# Shaping a nanobody against a BrnT family toxin

This site on a BrnT family toxin mixes greasy and polar chemistry. A helix and a neighboring strand present aromatic and aliphatic side chains beside glutamates and exposed backbone. A binder has to cover the nonpolar surface while replacing the hydrogen bonds that polar groups would otherwise make with water.

Target sequence: MSAFEYDEAKSQANLEKHGISFSDAQAIWADPDALEVQARSEDEPRFLVIGMIGQKHWSAVVTYRGTITRLISVRRSRKSEVYLYES

Starting nanobody: QVQLVETGGGLVQPGGSLKLSCAASGSTSRISIMGWYRQAPGKQRELVATMNRLGNVLSEDSVKGRFTISRDNAKNTVYLQMNSLKPEDTAVYYCNAKVRGKRLDEYWGQGTQVTVSS

Computed backbone of the complex, before any changes:
Amino acid sequence: MSAFEYDEAKSQANLEKHGISFSDAQAIWADPDALEVQARSEDEPRFLVIGMIGQKHWSAVVTYRGTITRLISVRRSRKSEVYLYES
Amino acid sequence: QVQLVETGGGLVQPGGSLKLSCAASGSTSRISIMGWYRQAPGKQRELVATMNRLGNVLSEDSVKGRFTISRDNAKNTVYLQMNSLKPEDTAVYYCNAKVRGKRLDEYWGQGTQVTVSS
Repeated sequence: MSAFEYDEAKSQANLEKHGISFSDAQAIWADPDALEVQARSEDEPRFLVIGMIGQKHWSAVVTYRGTITRLISVRRSRKSEVYLYES
Repeated sequence: QVQLVETGGGLVQPGGSLKLSCAASGSTSRISIMGWYRQAPGKQRELVATMNRLGNVLSEDSVKGRFTISRDNAKNTVYLQMNSLKPEDTAVYYCNAKVRGKRLDEYWGQGTQVTVSS
């Protein structure tokens, strides 16, 4: 089970903007069909993890620091991301 | 590993039609998305059309209404019917397949030349 880290102030901002805290967003990793794709980044490599919580698709931008997953942002999945997730 | 083999390219006059085929072989059981990209001389490779295993299509706006993607999952084959061809459709057309795991592994064909010229 991976450990997570994140900025608490950013988690609160994400809840206000996108309707989910980073704590609750960790449920994406309970989806056995969660899909990781490489995201665009200028500096540190970033990844998009697409998964379901209940009947909703969520996309999390993350970076990895060793075995620790750092949550950067989480939002409802876009149609193109759902397209990739559905197989 | 997945190998992709394209057929159906060639020379055609403006307004003409071509049908491209791409057959996948090898470890094909987890292919989720198949489709077509193209690259014109001096340009970056761009999406033309893809289809996921459920039959949902993603395509470039400039080809909608002229190009139709179809897929035979039993044969692991994807087709591109290209109608009303224009000189700006001239490019090498590449087959692409994405194989599902924790991530999508991507495979490319060698490409087939499509030339639209009078």

Nothing here is measured experimentally; all structures and binding effects are computational predictions. Residues are numbered sequentially along each chain, not by an antibody scheme.

At the start, the binder's CDR2 loop gathers around Tyr83 of the target helix, CDR1 lies alongside, and CDR3 reaches the target strand at Leu35 and Glu36. Each mutant is built on and compared with the reference, the best design so far.

## Around the helix and its neighbors

Is the L58T/L104I mutant worth synthesizing for tighter binding?

Result: No, it is predicted to bind worse. In the reference, binder Leu58 rests against target Tyr83, and binder Leu104 against target Leu35 and Leu84. Both replacements branch nearer the backbone and may fit less well, but the mutant has no reliable modelled complex to show this.

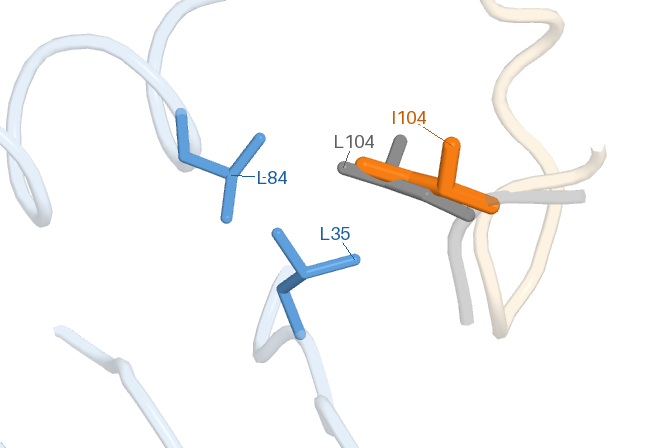
L104I beside target Leu35 and Leu84, with the old side chain gray, the new one orange and target residues blue. In every panel, a dashed line is a polar contact in that particular model; the discussion ignores those that don't recur across predictions.

Does T50V/L58V reduce binding to the target?

Result: Yes, predicted binding falls sharply, and the binder's placement becomes uncertain. Binder Thr50 hydrogen-bonds to target Tyr83, and valine keeps its shape without its hydroxyl. Shortening binder Leu58 may also uncover the same ring.

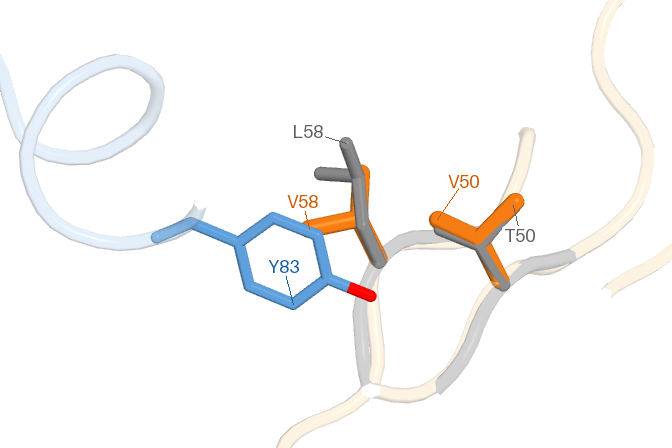
T50V and L58V near target Tyr83, overlaid on the reference pose.

Does S32Y/K102P weaken or strengthen the association?

Result: It greatly weakens the modelled association, leaving no dependable pose. Binder Ser32 touches target Ser87, while binder Lys102 pairs backbone to backbone with target Glu36. Proline lacks an amide hydrogen and restricts the loop, which could disrupt that pairing; tyrosine could cause crowding.

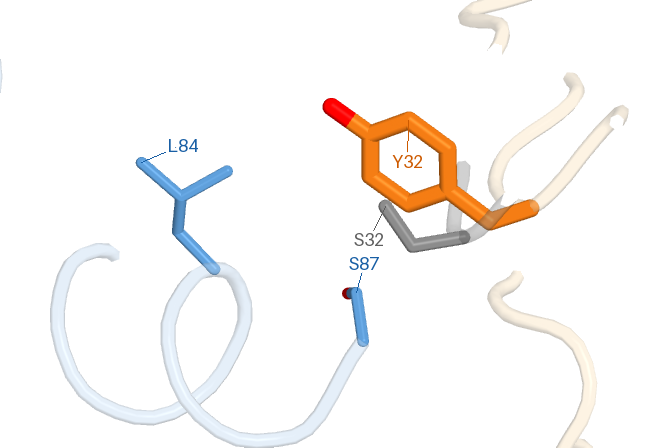
S32Y with target Leu84 and Ser87.

Is N52S/R53I harmful or helpful?

Result: Very harmful, the prediction suggests. Binder Asn52 lies against target Tyr83 and makes a backbone hydrogen bond to it, while binder Arg53 meets target Ser87. A shorter serine and a nonpolar isoleucine may suit this polar helix end poorly, though their contacts cannot be assigned.

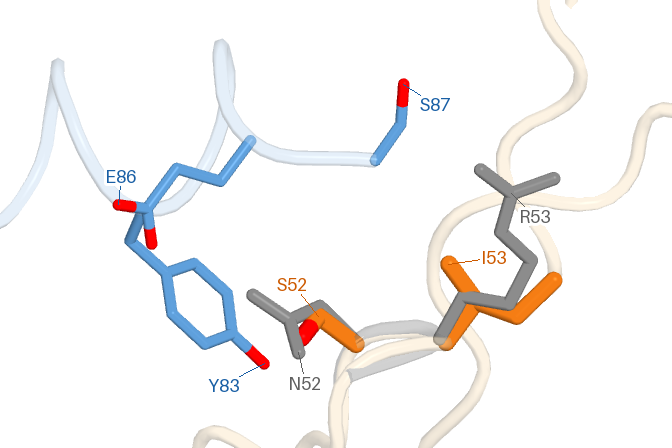
N52S and R53I on the reference pose, with target Tyr83, Glu86 and Ser87.

Does N56R/R100K leave affinity unchanged?

Result: No, predicted affinity actually increases, and this mutant becomes the reference. Binder Arg56 forms a salt bridge with target Glu86, where asparagine offers a hydrogen bond, and adds a backbone hydrogen bond to target Tyr83. Binder Asn52 and Leu54 also gain contact with that glutamate. Binder Lys100 loses arginine's bond to target Ser87 but still meets target Leu35 and the backbone of Asp33 and Tyr85. The new charge pair is a plausible benefit, although neither mutation is tested alone.

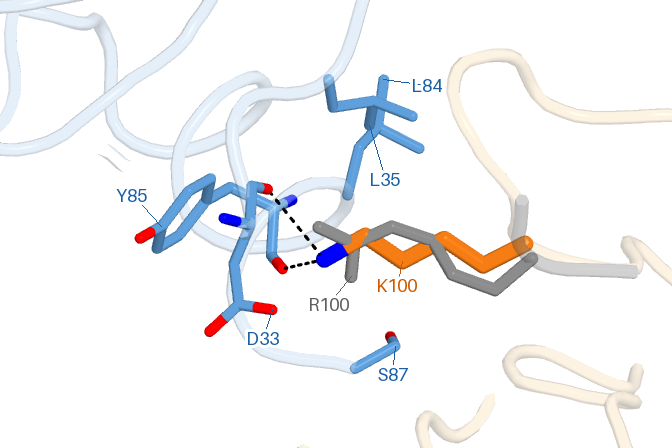
R100K among target Asp33, Leu35, Leu84, Tyr85 and Ser87.

Which direction does binding move with N52D/V57I/L58M?

Result: Upward in the prediction, so all three mutations join the reference. Binder Met58 spans target Ser80 and Tyr83, extending leucine's coverage. Binder Asp52 keeps the backbone bond to target Tyr83 but now leans on Ser87, and binder Ile57, like valine, only grazes the tyrosine.

Elsewhere, binder Arg56 and Lys100 gain bonds to the target backbone at Glu86 and Leu84, respectively, and binder Lys98 meets that leucine. In exchange, binder Met51, Leu54 and Arg56 give up some contact with the helix. Flexible methionine may follow the surface better, but the credit belongs to the combination.

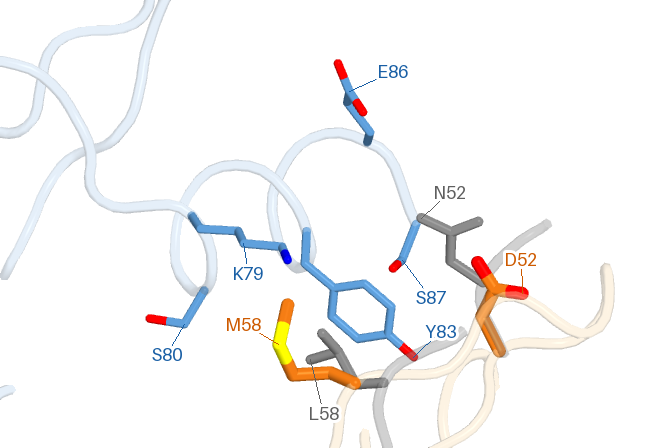
N52D and L58M with target Lys79, Ser80, Tyr83, Glu86 and Ser87.

## The helix end and the strand edge

Is D52H/K102V worth making if tighter binding is the goal?

Result: No, it is expected to bind far worse, and no convincing complex emerges. Histidine puts a ring where binder Asp52 fits against target Ser87. Valine's branching might disturb the loop that aligns binder residue 102 with the backbone of target Glu36.

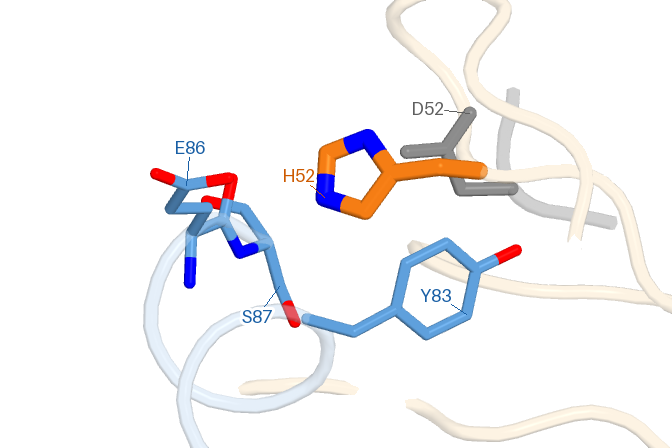
D52H beside target Tyr83, Glu86 and Ser87.

Does D52E/K102R reduce binding?

Result: Yes, computed binding drops steeply, although both charges are preserved. Binder Asp52 and Lys102 make backbone bonds to target Tyr83 and Glu36, which either replacement could in principle keep. Without a trustworthy pose, the contacts do not explain the loss.

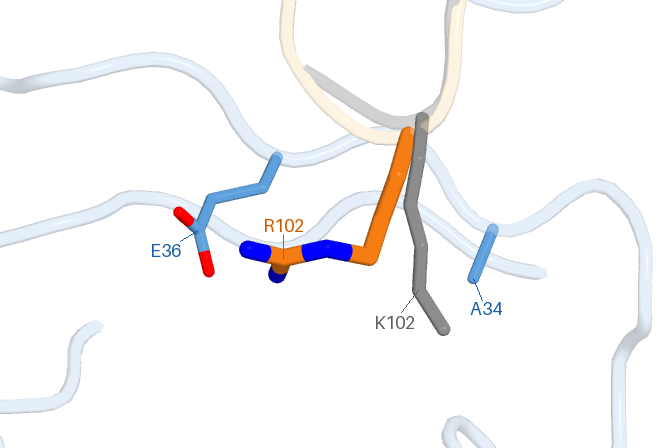
K102R near target Ala34 and Glu36.

Does R56E/L104D strengthen or weaken the association?

Result: It weakens the predicted association severely, leaving the arrangement unresolved. Replacing binder Arg56 with glutamate probably sets a negative charge against target Glu86. Binder Leu104 pairs with the backbone of target Glu36 and covers Val37 and Leu84, a greasy patch where burying aspartate should be costly.

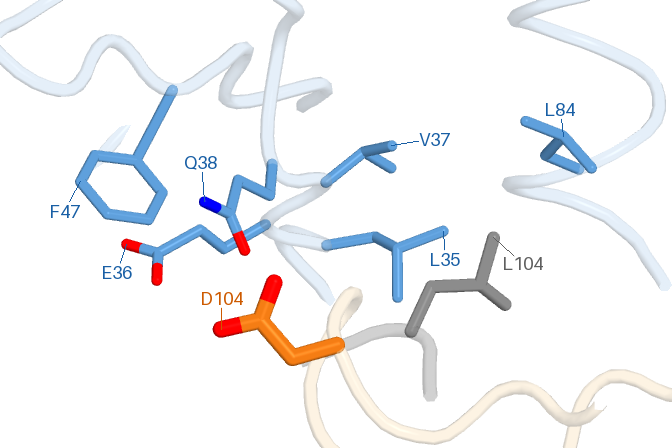
L104D on the reference pose, with target Leu35, Glu36, Val37, Phe47 and Leu84.

## Where CDR3 bridges strand and helix

Is L54K/K100R helpful or harmful?

Result: Harmful, according to the prediction. Binder Leu54 has no stable contact, and lysine there only brushes target Glu86. Binder Arg100 retains lysine's contacts with target Leu35 and the backbone of Leu84, Tyr85 and Ser87, and even adds a bond to the backbone of target Asp33. The contacts do not account for the decline: an extra hydrogen bond need not improve a design.

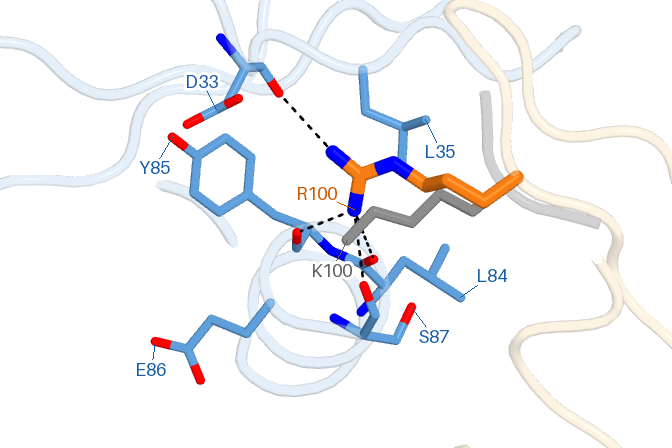
K100R among target Asp33, Leu35, Leu84, Tyr85 and Ser87.

Does K100R/K102R leave affinity intact?

Result: No, predicted affinity drops greatly, with no settled binding geometry. Binder Lys100 bonds to backbone at the target's helix end, and binder Lys102 pairs with its strand. Charge is conserved, so arginine's broader tip may be the difficulty at either position.

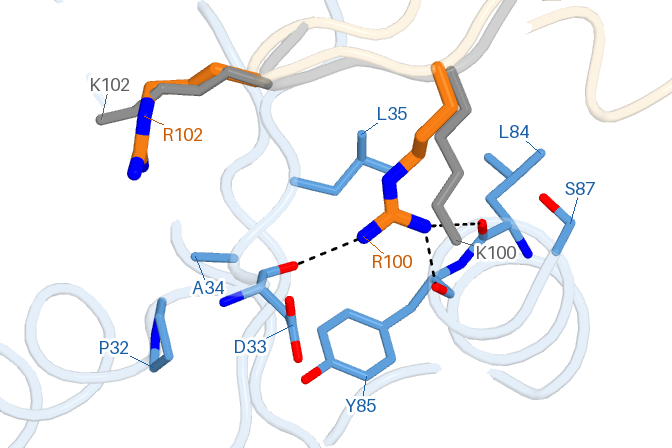
K100R and K102R with target Asp33, Ala34, Leu35, Leu84, Tyr85 and Ser87.

Which way does binding move with D52Y/K100V/G101A?

Result: Far downward in the model, which cannot place the binder reliably. Valine cannot reproduce the side-chain bonds from binder Lys100 to the target backbone. Tyrosine may crowd target Ser87, and alanine may restrict the turn at binder Gly101, which hardly meets target Leu35.

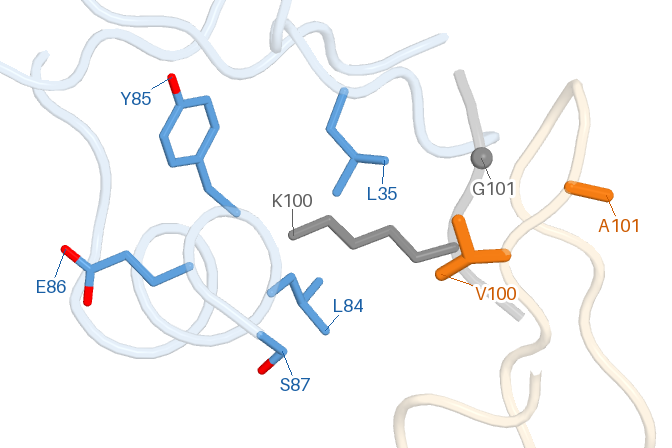
K100V and G101A on the reference pose, near target Leu35, Leu84, Tyr85 and Ser87.

Does K98M/K102L merit synthesis as a tighter binder?

Result: No, its predicted binding is much worse. Binder Lys98 touches target Leu84, and binder Lys102 pairs with target Glu36 through its backbone. Neither contact obviously needs a charge, and the mutant's pose is uncertain, so the cause stays open.

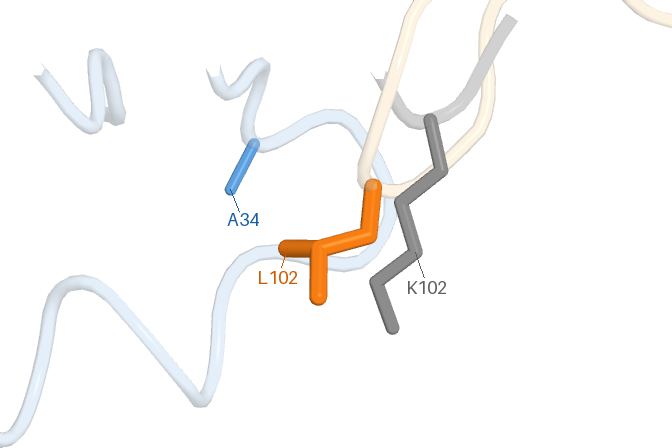
K102L beside target Ala34.

Does T50W/K100I reduce binding?

Result: Yes, by a large predicted margin, and no credible pose remains. Tryptophan may be too bulky where binder Thr50 bonds to target Tyr83. Isoleucine could still touch target Leu35, but it lacks the ammonium group that binder Lys100 offers to backbone carbonyls.

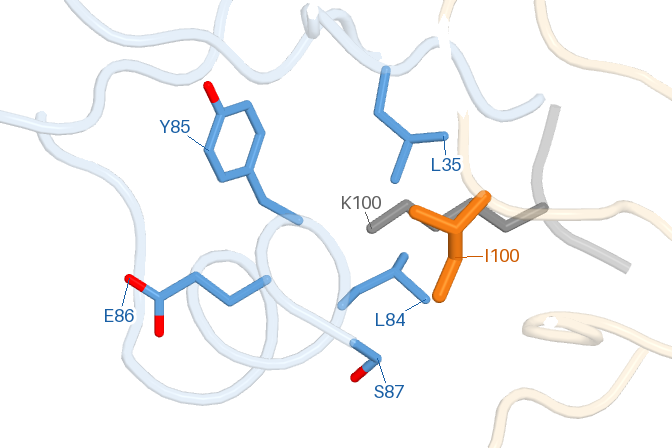
K100I with target Leu35, Leu84, Tyr85 and Ser87.

## Across the strand and helix faces

Does R103H/L104F weaken or strengthen the association?

Result: It weakens the computed association greatly. Binder Arg103 forms a salt bridge with target Glu36 and lies against Phe47; histidine is shorter and mostly neutral. Phenylalanine may overfill the space binder Leu104 occupies by target Val37 and Leu84. Both explanations are inferences, since the new contacts are unresolved.

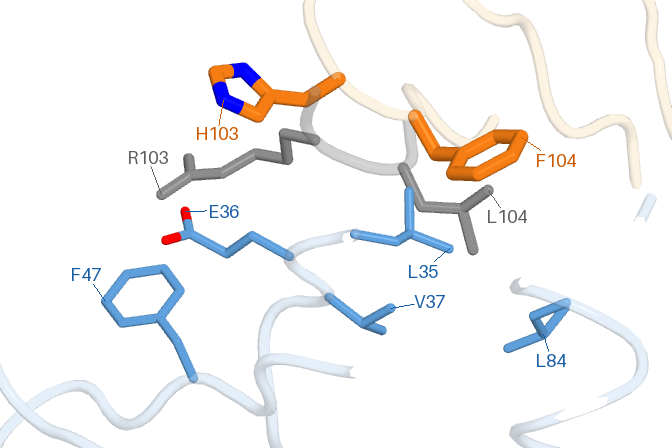
R103H and L104F on the reference pose, with target Leu35, Glu36, Val37, Phe47 and Leu84.

Is D52T/K100R harmful or helpful?

Result: Strongly harmful, as modelled. Binder Thr52 touches target Tyr83 and Ser87 but lacks aspartate's backbone bond. Binder Arg100 gains a bond to the target backbone at Asp33 and loses those at Leu84 and Ser87. Binder Ser32 and Thr50 gain packing, but binder Arg56 loses its bond to the backbone of target Glu86, and binder Leu104 releases target Glu36 and Val37. The damage may therefore extend well beyond the mutated positions.

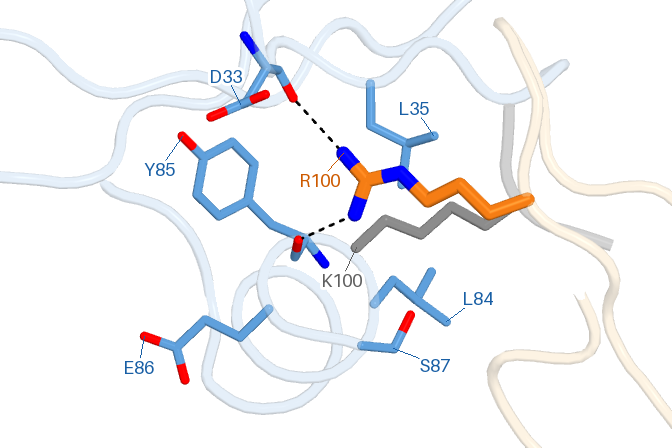
K100R near target Asp33, Leu35, Leu84, Tyr85 and Ser87.

Does I57V/R103P preserve affinity?

Result: No, expected affinity falls heavily, and no firm pose is found. I57V restores the starting residue at the fringe of target Tyr83. R103P is the likelier cause, since it removes the salt bridge to target Glu36 and constrains the backbone between the binder's strand-pairing residues.

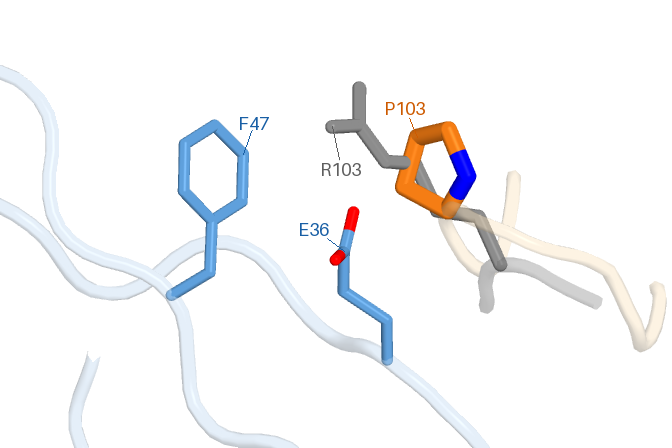
R103P beside target Glu36 and Phe47.

Which direction does binding move with D52T/L54K/V99S?

Result: Nowhere much; predicted binding stays about level, and the reference stands. Binder Thr52 again trades the backbone bond to target Tyr83 for packing, binder Lys54 skims target Glu86, and binder residue 99 has no lasting contact in either form. New contacts from binder Ser32 to target Ser87 may offset bonds that binder Arg56 and Lys100 lose to the helix backbone. Threonine is tolerated here, which casts suspicion on K100R in the D52T/K100R mutant.

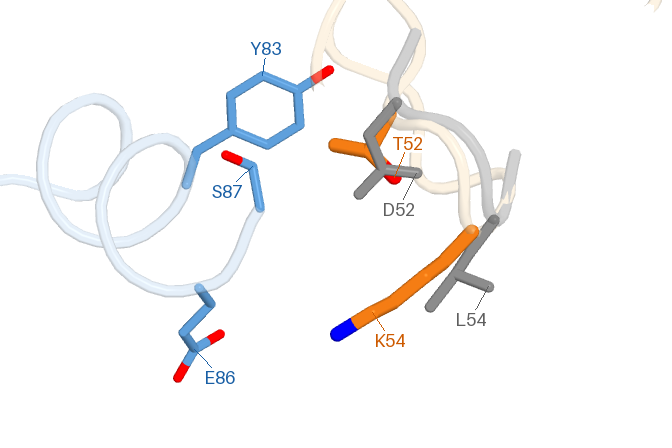
D52T and L54K with target Tyr83, Glu86 and Ser87.

Is L54K/K98A worth synthesizing for tighter binding?

Result: Yes, it is predicted to bind better and becomes the reference. Neither new residue holds a steady target contact. Binder Ala98 gives up lysine's contact with target Leu84, while binder Lys100 gains packing against target Tyr85. Removing a long, charged neighbor may let CDR3 settle, but the contacts explain little and the mutations are not separated.

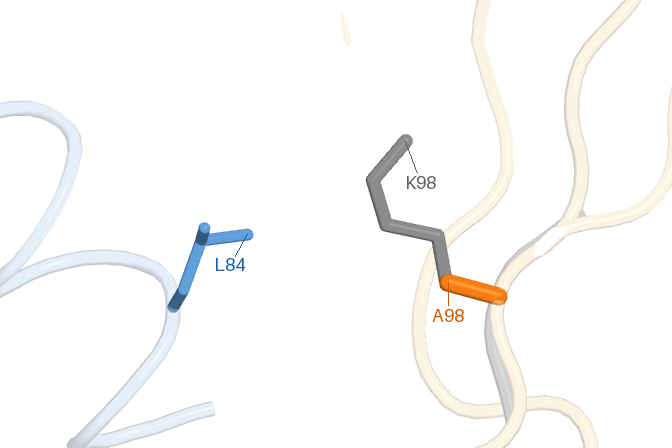
K98A beside target Leu84.

## The whole interface

The best design carries N52D, L54K, N56R, V57I, L58M, K98A and R100K. Its predicted binding is far better than that of the start, with moderate confidence in the modelled interface.

Final sequence: QVQLVETGGGLVQPGGSLKLSCAASGSTSRISIMGWYRQAPGKQRELVATMDRKGRIMSEDSVKGRFTISRDNAKNTVYLQMNSLKPEDTAVYYCNAAVKGKRLDEYWGQGTQVTVSS

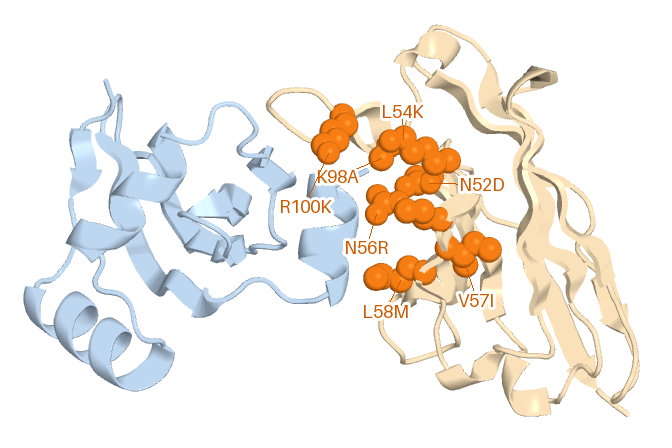
The final complex, with the target pale blue, the binder pale orange and side chains that differ from the start as orange spheres.

Along the helix, the predictions favor nonpolar cover for target Tyr83 from binder Ile33 and Met58, and a positive partner for target Glu86 in binder Arg56. They favor keeping binder Thr50 and a compact polar residue at 52, either aspartate or, in one combination, threonine. At binder position 100, they prefer lysine for reaching the backbone at the helix end.

Along the strand, they favor keeping binder Lys102, Arg103 and Leu104, which together hold target Glu36 and cover Val37 and Leu84. Every mutant that alters this segment fares worse, even with conservative replacements. Because mutations always come in combination, these preferences are inferences, but the predictions argue against proline in that segment, bulky rings at binder positions 50 and 52, acids at 56 and 104, and nonpolar side chains at 100.